Minibinder design review: Solitalea DinB

A loop tyrosine, with two aspartates close by, marks this site on the damage-inducible protein DinB from Solitalea. The site runs from that loop onto the adjoining helix, and an 89-residue, three-helix minibinder lays its second helix across both.

Target sequence: MDILHHQYDLVKDSRQVVLHYCSAMTDEHFNVPVNNFGRGSIKTTLLHVCNTYLYWLSQFALNKEETFYQPDDINSVVDLTACFLKADEVVVEFLNAFKDPEEIITGYVSLYETNYDFGVLKLFTHVITHEFHHKGQVMSMGRILGYTPPDADILRF

Starting binder: SMEEKLEKLKEMRAEIKREMDEAIRLLENEEDVKRSLILAVAVKVGLRPHLKLAKEIGLDEMAEEMKEIAASFMKKFKKLLEEYKEAHQ

Structure prediction before any mutation:
């Protein structure tokens, strides 16, 4: 559906602000764990976001075998950008394959060793809001490390 | 089985080589730079399970050969990317 594609374009626009912010950081700060936030470091938190797109939209919904990103795969923000470009392709493929947002997808969830049913709209909403949850954590980590966060909201002034 | 593992290893190797060739072609011809970046990371990602499986079934020299091929690829890709960036400042 065209509206969900347009919604994802808004998500990508916000993400570019975050990636630009990260590109100004030293390699040390990009990699250093920050306690009580996210999934360790800024790098690992953003990789978790990418892997969540791959897991739910590619492996679960599109029934593909995925090899997920590990921190050692990523040497720079350029590599991280490539991970999100792959996630963008996965999102487009997902939205093209499932044009009815009310359609129910049955997929296997290995953690619980059983199938689950989730709606197309629910899966899409999950991954984009999950990104925004972690975007907030990344901005908080950046502030702690001494980098003033930019405005990364969808509505920016 | 051993036969299944060897077949999977061959498939992984072919996919990594295809990704390397396609990444170079897309960047060198300036056909799709974003796709070339995706594939360059995919090569690194695919090496881990390939090397693990090759070692598991005793094909250590195949693993070392693929590591050398991938290192050569990364060097060439980095050079092409730097040239692209300079041309499109």
């Amino acid at each position: 559906m065209d509206i969900l594609h347009h919604q994802y374009d808004l998500v990508k626009d916000s993400r570019q602000v975050v990636l630009h912010y990260c590109s100004a950081m030293t390699d040390e700060h990009f990699n250093v764990p920050v306690n009580n936030f996210g999934r360790g470091s800024i790098k690992t938190t953003l990789l978790h976001v990418c892997n969540t797109y791959l897991y739910w939209l590619s492996q679960f919904a599109l029934n593909k075998e995925e090899t997920f990103y590990q921190p050692d795969d990523i040497n720079s923000v350029v590599d991280l950008t490539a991970c999100f470009l792959k996630a963008d392709e996965v999102v487009v493929e997902f939205l093209n394959a499932f044009k009815d947002p009310e359609e129910i997808i049955t997929g296997y969830v290995s953690l619980y060793e059983t199938n689950y049913d989730f709606g197309v709209l629910k899966l899409f909403t999950h991954v984009i809001t999950h990104e925004f949850h972690h975007k907030g954590q990344v901005m908080s980590m950046g502030r702690i490390l001494g980098y003033t966060p930019p405005d990364a909201d969808i509505l920016r002034f | 089985s051993m036969e299944e593992k060897l077949e999977k290893l061959k498939e992984m190797r072919a996919e990594i080589k295809r990704e390397m060739d396609e990444a170079i072609r897309l960047l060198e011809n300036e056909e799709d730079v974003k796709r070339s970046l995706i594939l360059a990371v995919a090569v690194k990602v695919g090496l881990r399970p390939h090397l693990k499986l090759a070692k598991e079934i005793g094909l250590d020299e195949m693993a070392e050969e693929m590591k050398e091929i991938a290192a050569s690829f990364m060097k060439k890709f980095k050079k092409l990317l730097e040239e692209y960036k300079e041309a499109h400042q």

At the start, binder K34, R35 and I38 face the target helix around L85 and E89. Binder V41 and V45 rest against the tyrosine, target Y69, while binder K44 and R48 pair with target D79 and D73, respectively. All structures and effects described here are predictions from a structural model, plausible but untested by experiment. Each step edits the best design so far, called the parent sequence.

Step 1. Given K85L, predicted binding to the target rises sharply. Binder K85, on helix 3, only grazes target V78, and the leucine has no lasting contact with the target. Removing a charge near a nonpolar side chain may help, but the contacts do not account for so large a gain. The edit enters the parent sequence.

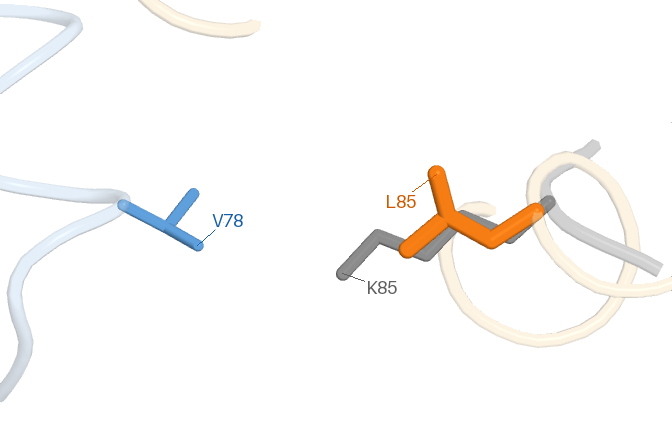
Binder edit K85L near target V78, with the old side chain gray, the new one orange and target residues blue. In every panel, a dashed line is a polar contact in that particular model; the text counts only contacts that most of the models share.

Step 2. Introducing K34I+I38R is expected to lower binding greatly. In the parent sequence, binder K34 lies against target L85, and binder I38 nestles among target L85, K86 and E89. With both helix 2 residues changed, the model cannot place the binder reliably. A long, charged arginine may fit poorly where isoleucine meets a leucine and the carbon stems of its neighbors, though either edit could be responsible. Both are dropped.

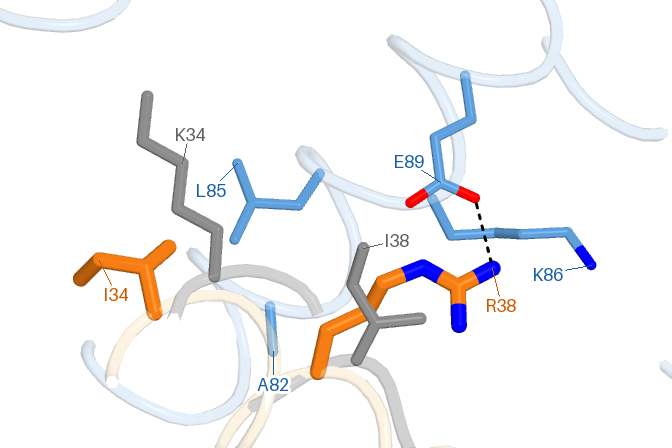
K34I+I38R with target A82, L85, K86 and E89.

Step 3. According to the prediction, the R35K+H50F variant binds much like the parent sequence. Lysine retains the positive charge of binder R35 and its salt bridge to target E89. Binder position 50, also on helix 2, engages the target as neither histidine nor phenylalanine. The parent sequence stands.

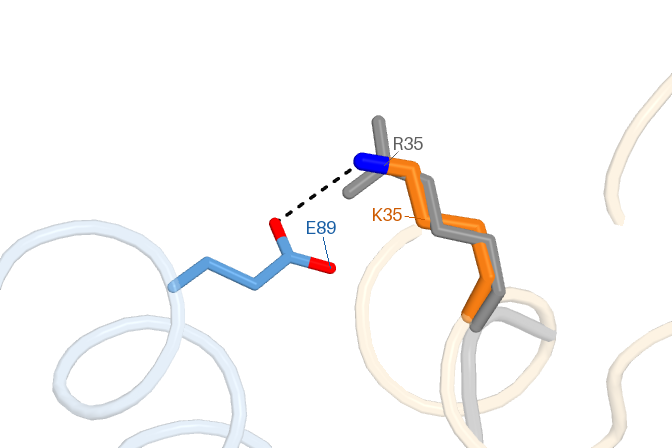
R35K beside target E89.

Step 4. Under L27I+E28K, the modelled interface becomes neither noticeably stronger nor weaker. Both positions belong to binder helix 1 and lack a stable target partner before and after, which may be why even a charge reversal makes little difference. Neither edit is kept.

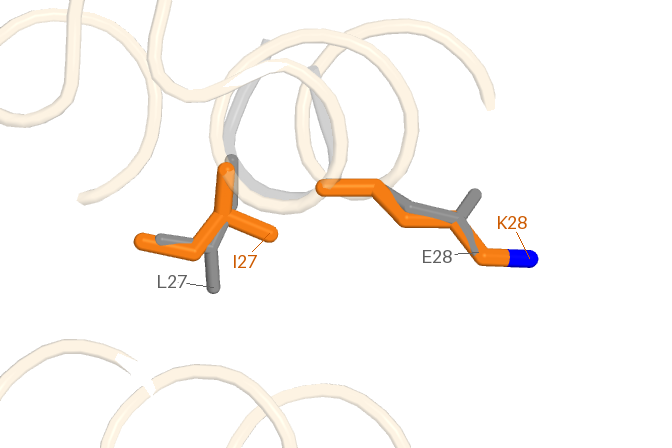
L27I+E28K on the binder, with no target residue close enough to draw.

Step 5. As for I38S, the binder ends up binding far worse in the prediction. Binder I38 fills the space against target L85, K86 and E89, whereas the serine variant has no dependable docked position. Serine is small and polar, so the likely cause is lost nonpolar packing. This single edit shows that position 38 matters in its own right, and the isoleucine stays.

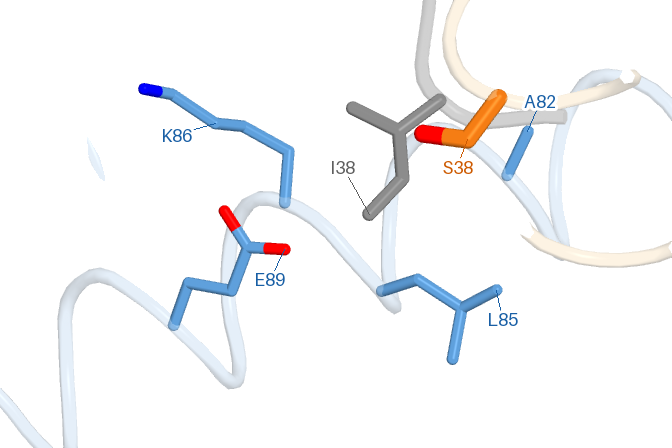
I38S with target A82, L85, K86 and E89.

Step 6. Computed binding, given K17L+E83K, stays about level. The edits remove a charge on binder helix 1 and reverse one on helix 3, but neither the old nor the new side chains hold on to the target. They are not carried forward.

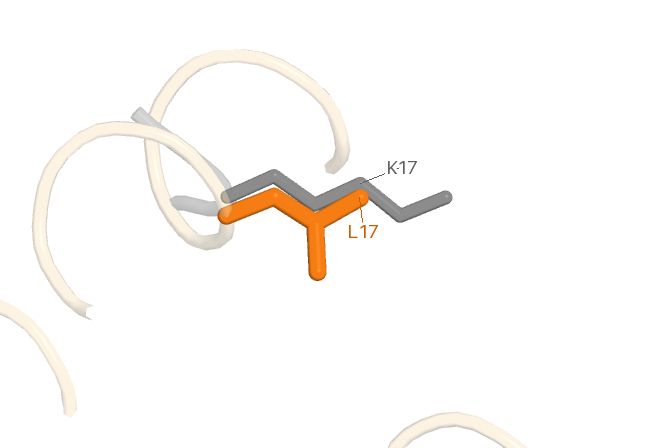
K17L on the binder, with no target residue in range.

Step 7. Introducing L27I alone is predicted to leave binding essentially intact. One nonpolar side chain replaces its isomer on binder helix 1, and both stay out of the interface. Read with step 4, this suggests that E28K has little effect either. The parent sequence keeps L27.

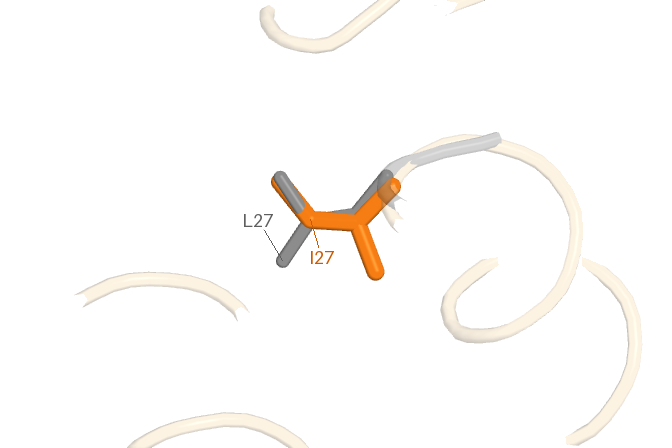
L27I on the binder, with no target residue near enough to show.

Step 8. According to the prediction, the E11R+P49V variant binds the target better than the parent sequence. Binder position 11, on helix 1, has no persistent target contact in either form, and binder V49 brushes target T67 just as the proline does. Proline lacks the backbone NH used in helical hydrogen bonding, so replacing it may steady helix 2 next to binder R48. That is an inference, and the gain cannot be assigned to one edit. Both are adopted.

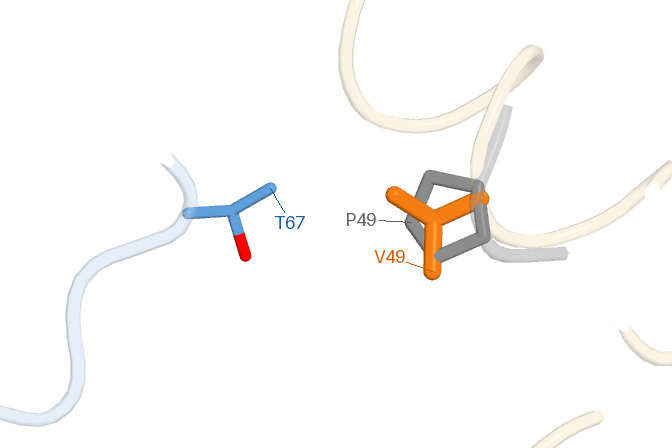
P49V beside target T67.

Step 9. Under L59E+L85M, the interface is expected to become stronger. Binder position 59 sits in a loop and position 85 on helix 3, and neither makes a sustained target contact before or after. Glutamate may suit a loop better than leucine if it faces solvent, while methionine keeps position 85 nonpolar. The contacts leave the improvement unexplained, and the two edits join the parent sequence together.

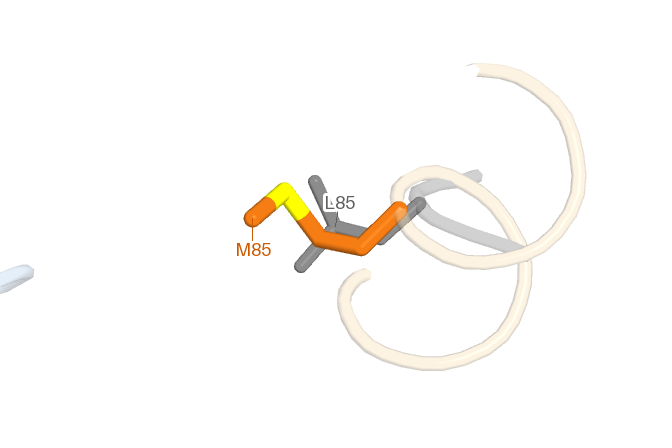
L85M on the binder, with no target residue close enough to appear.

Step 10. With V45K+R48F, the binder ends up with much weaker predicted binding. Binder V45 presses against target T67, Y69 and D73. Binder R48 hydrogen-bonds to the backbone of target F68, lies along Q70 and forms a salt bridge with D73. The variant finds no convincing placement. Phenylalanine cannot supply those polar bonds, and lysine may crowd the space that valine occupies, so both edits are plausible causes. Neither is retained.

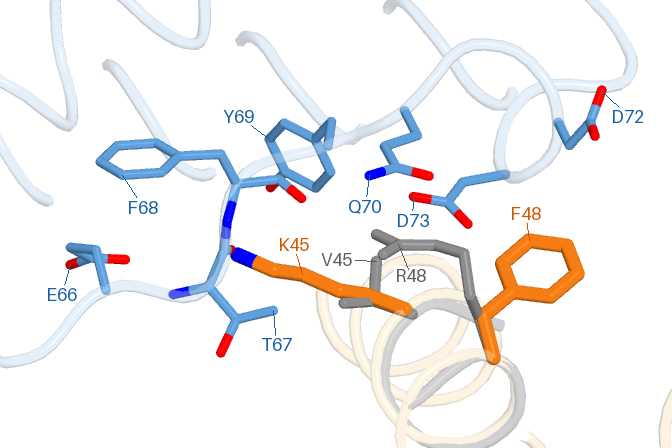
V45K+R48F laid onto the parent sequence's pose, with target residues including T67, F68, Y69, Q70 and D73.

Step 11. Given K44L+R48K, modelled binding drops steeply. Binder K44 forms a salt bridge with target D79 and by now hydrogen-bonds to target N75, rather than to the D73 backbone as at the start. After the edits, the binder's position on the target is uncertain. Leucine can make neither bond, and lysine at 48 keeps the charge but lacks arginine's reach and broad array of hydrogen-bond donors. Either loss could explain the result, and the pair is discarded.

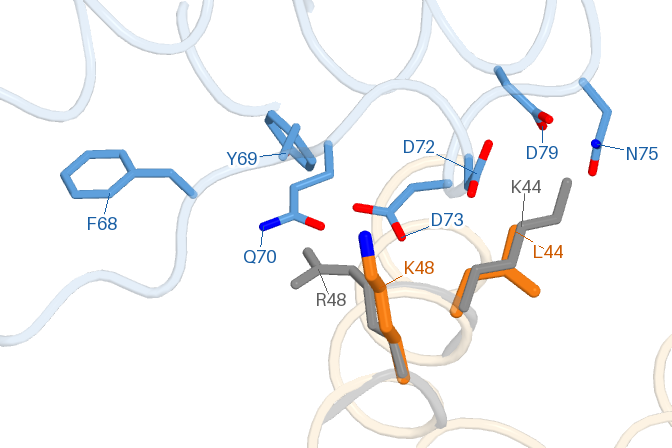
K44L+R48K laid onto the parent sequence's pose, with target residues including F68, Q70, D73, N75 and D79.

Step 12. Introducing K34W+V49L is predicted to lower binding substantially. Binder W34 still leans on target L85, and binder L49 still skims target T67. The losses appear elsewhere on helix 2: binder I38 parts from target K86, and binder V45 from target T67. The larger side chains may shift the helix enough to loosen that packing, though their separate effects are unknown. The parent sequence is unchanged.

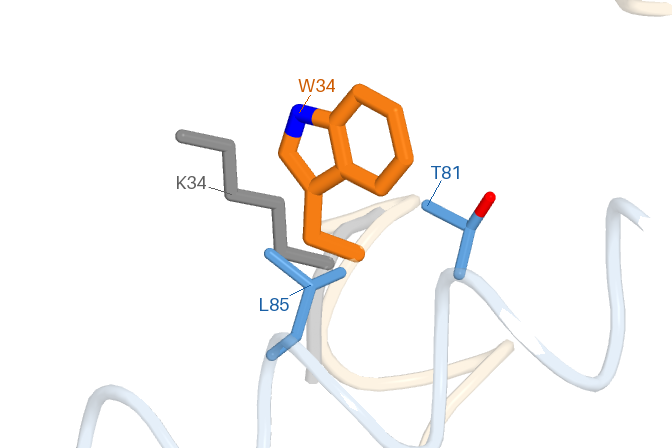
K34W with target T81 and L85.

Step 13. The model has the K34M variant binding worse than the parent sequence. Methionine meets target L85 as the lysine does, so the contacts alone do not explain the decline. The side chains are similarly long and flexible, which suggests that lysine's charge contributes, perhaps through general attraction to this acidic site. Binder K34 remains.

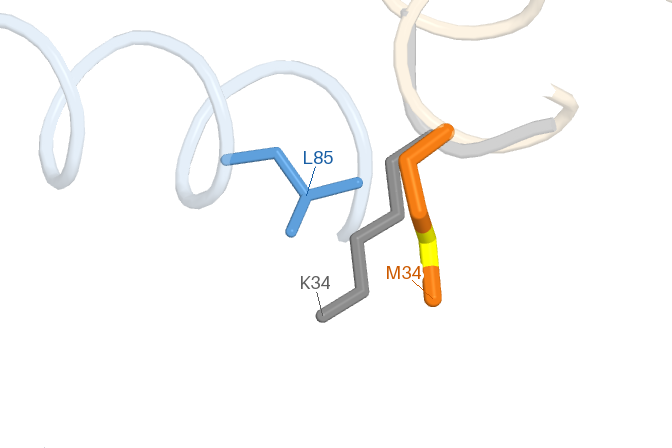
K34M beside target L85.

Step 14. Under R35K alone, the computed interface is about as strong as before. The salt bridge from binder position 35 to target E89 survives, as in step 3, so that glutamate appears to accept either basic side chain. With no clear gain, the parent sequence keeps arginine.

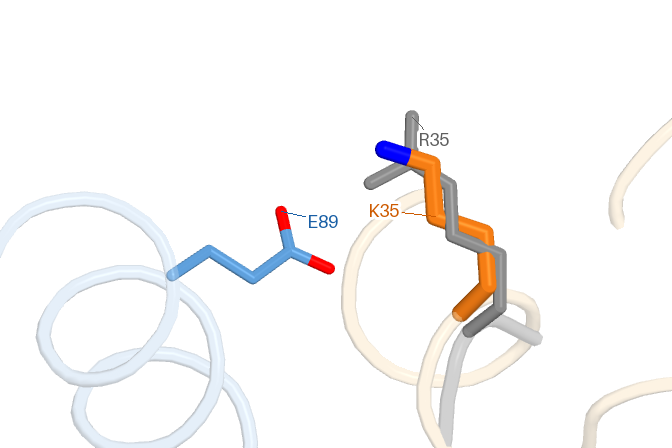
R35K with target E89.

Step 15. As for R35K+E83K, the binder is expected to bind about as well as before. Binder K35 again takes over the pairing with target E89, and binder position 83, on helix 3, has no regular target partner with either charge. This agrees with steps 6 and 14, and neither edit is taken up.

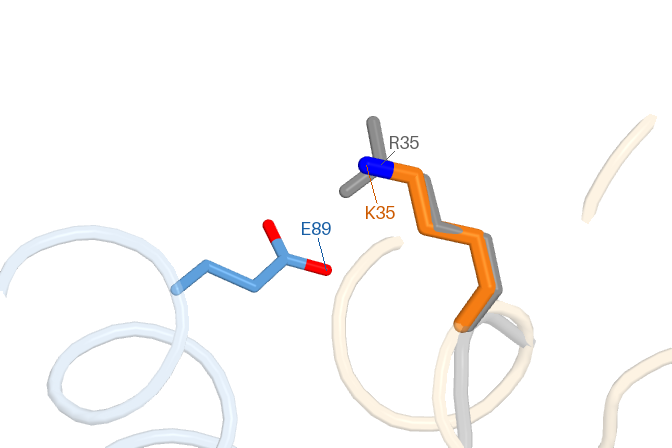
The R35K edit and target E89.

Step 16. Predicted binding, given K44R+R48Y, falls a long way. Binder K44 and R48 tie the parent sequence to target N75, D79, F68 and D73, but the variant settles into no trustworthy arrangement. Tyrosine cannot replace the salt bridge to target D73, and arginine at 44, although still positive, may not fit lysine's geometry. The two effects cannot be separated, and both edits are set aside.

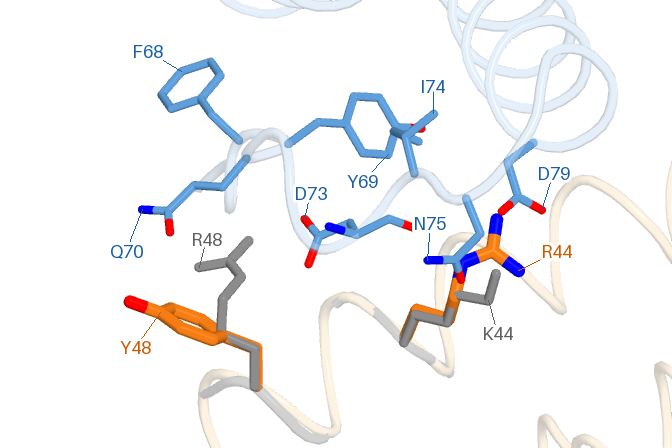
K44R+R48Y laid onto the parent sequence's pose, with target residues including F68, Q70, D73, N75 and D79.

Step 17. Introducing K34S+R48Y is expected to weaken binding severely. The parent sequence touches target L85 through binder K34, and target F68, Q70 and D73 through binder R48, while the variant yields no well-defined complex. Serine is probably too short to reach the leucine, and tyrosine has no charge to offer the aspartate, so both ends of the interface may suffer at once. The edits are not kept.

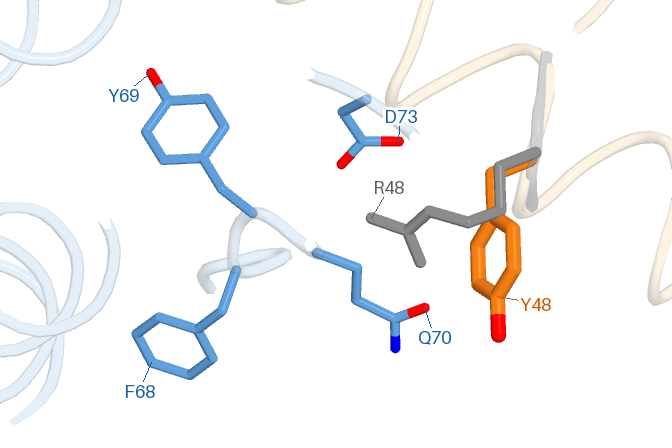
R48Y laid onto the parent sequence's pose, with target F68, Y69, Q70 and D73.

The best design overall comes from step 9. It carries E11R+P49V+L59E+K85M relative to the start and is predicted to bind far better, with a confidently modelled interface.

Final binder: SMEEKLEKLKRMRAEIKREMDEAIRLLENEEDVKRSLILAVAVKVGLRVHLKLAKEIGEDEMAEEMKEIAASFMKKFKKLLEEYMEAHQ

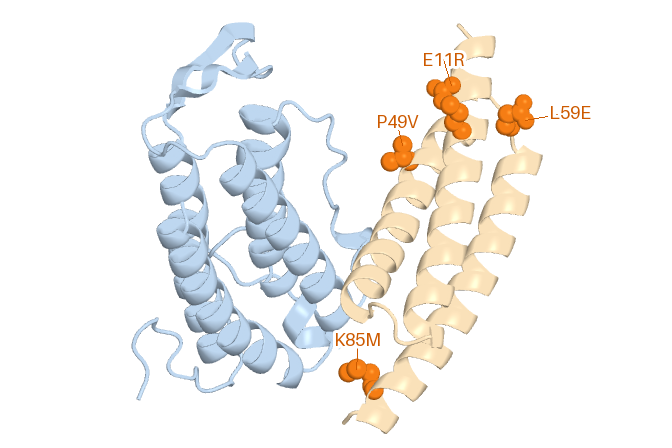
The whole final complex, with the target pale blue, the binder pale orange and side chains that differ from the start as orange spheres.

The predictions favor a binder helix with compact nonpolar side chains in the middle of its binding face and positive ones at both ends. In the middle, binder I38 packs against target L85, K86 and E89, while binder V41 and V45 cover target Y69. The evidence is most direct for I38, since V45 is changed only in a pair and V41 is never edited.

At one end, the predictions prefer lysine to methionine at binder position 34, against target L85, and accept arginine or lysine at 35, opposite target E89. At the other, they favor keeping binder K44 for target N75 and D79, and binder R48 for the target's F68 backbone, Q70 and D73. Every variant that replaces K44 or R48 fares far worse, although each carries two edits.

The changes to avoid, on this computed evidence, are a small polar residue at binder position 38, loss of the lysine at 34, added bulk at 34 and 49 together, and paired replacements involving 48, even ones that keep its charge. The predicted gains all come from edits outside the main contacts, for reasons that remain uncertain, and leave the principal binding side chains of helix 2 in place.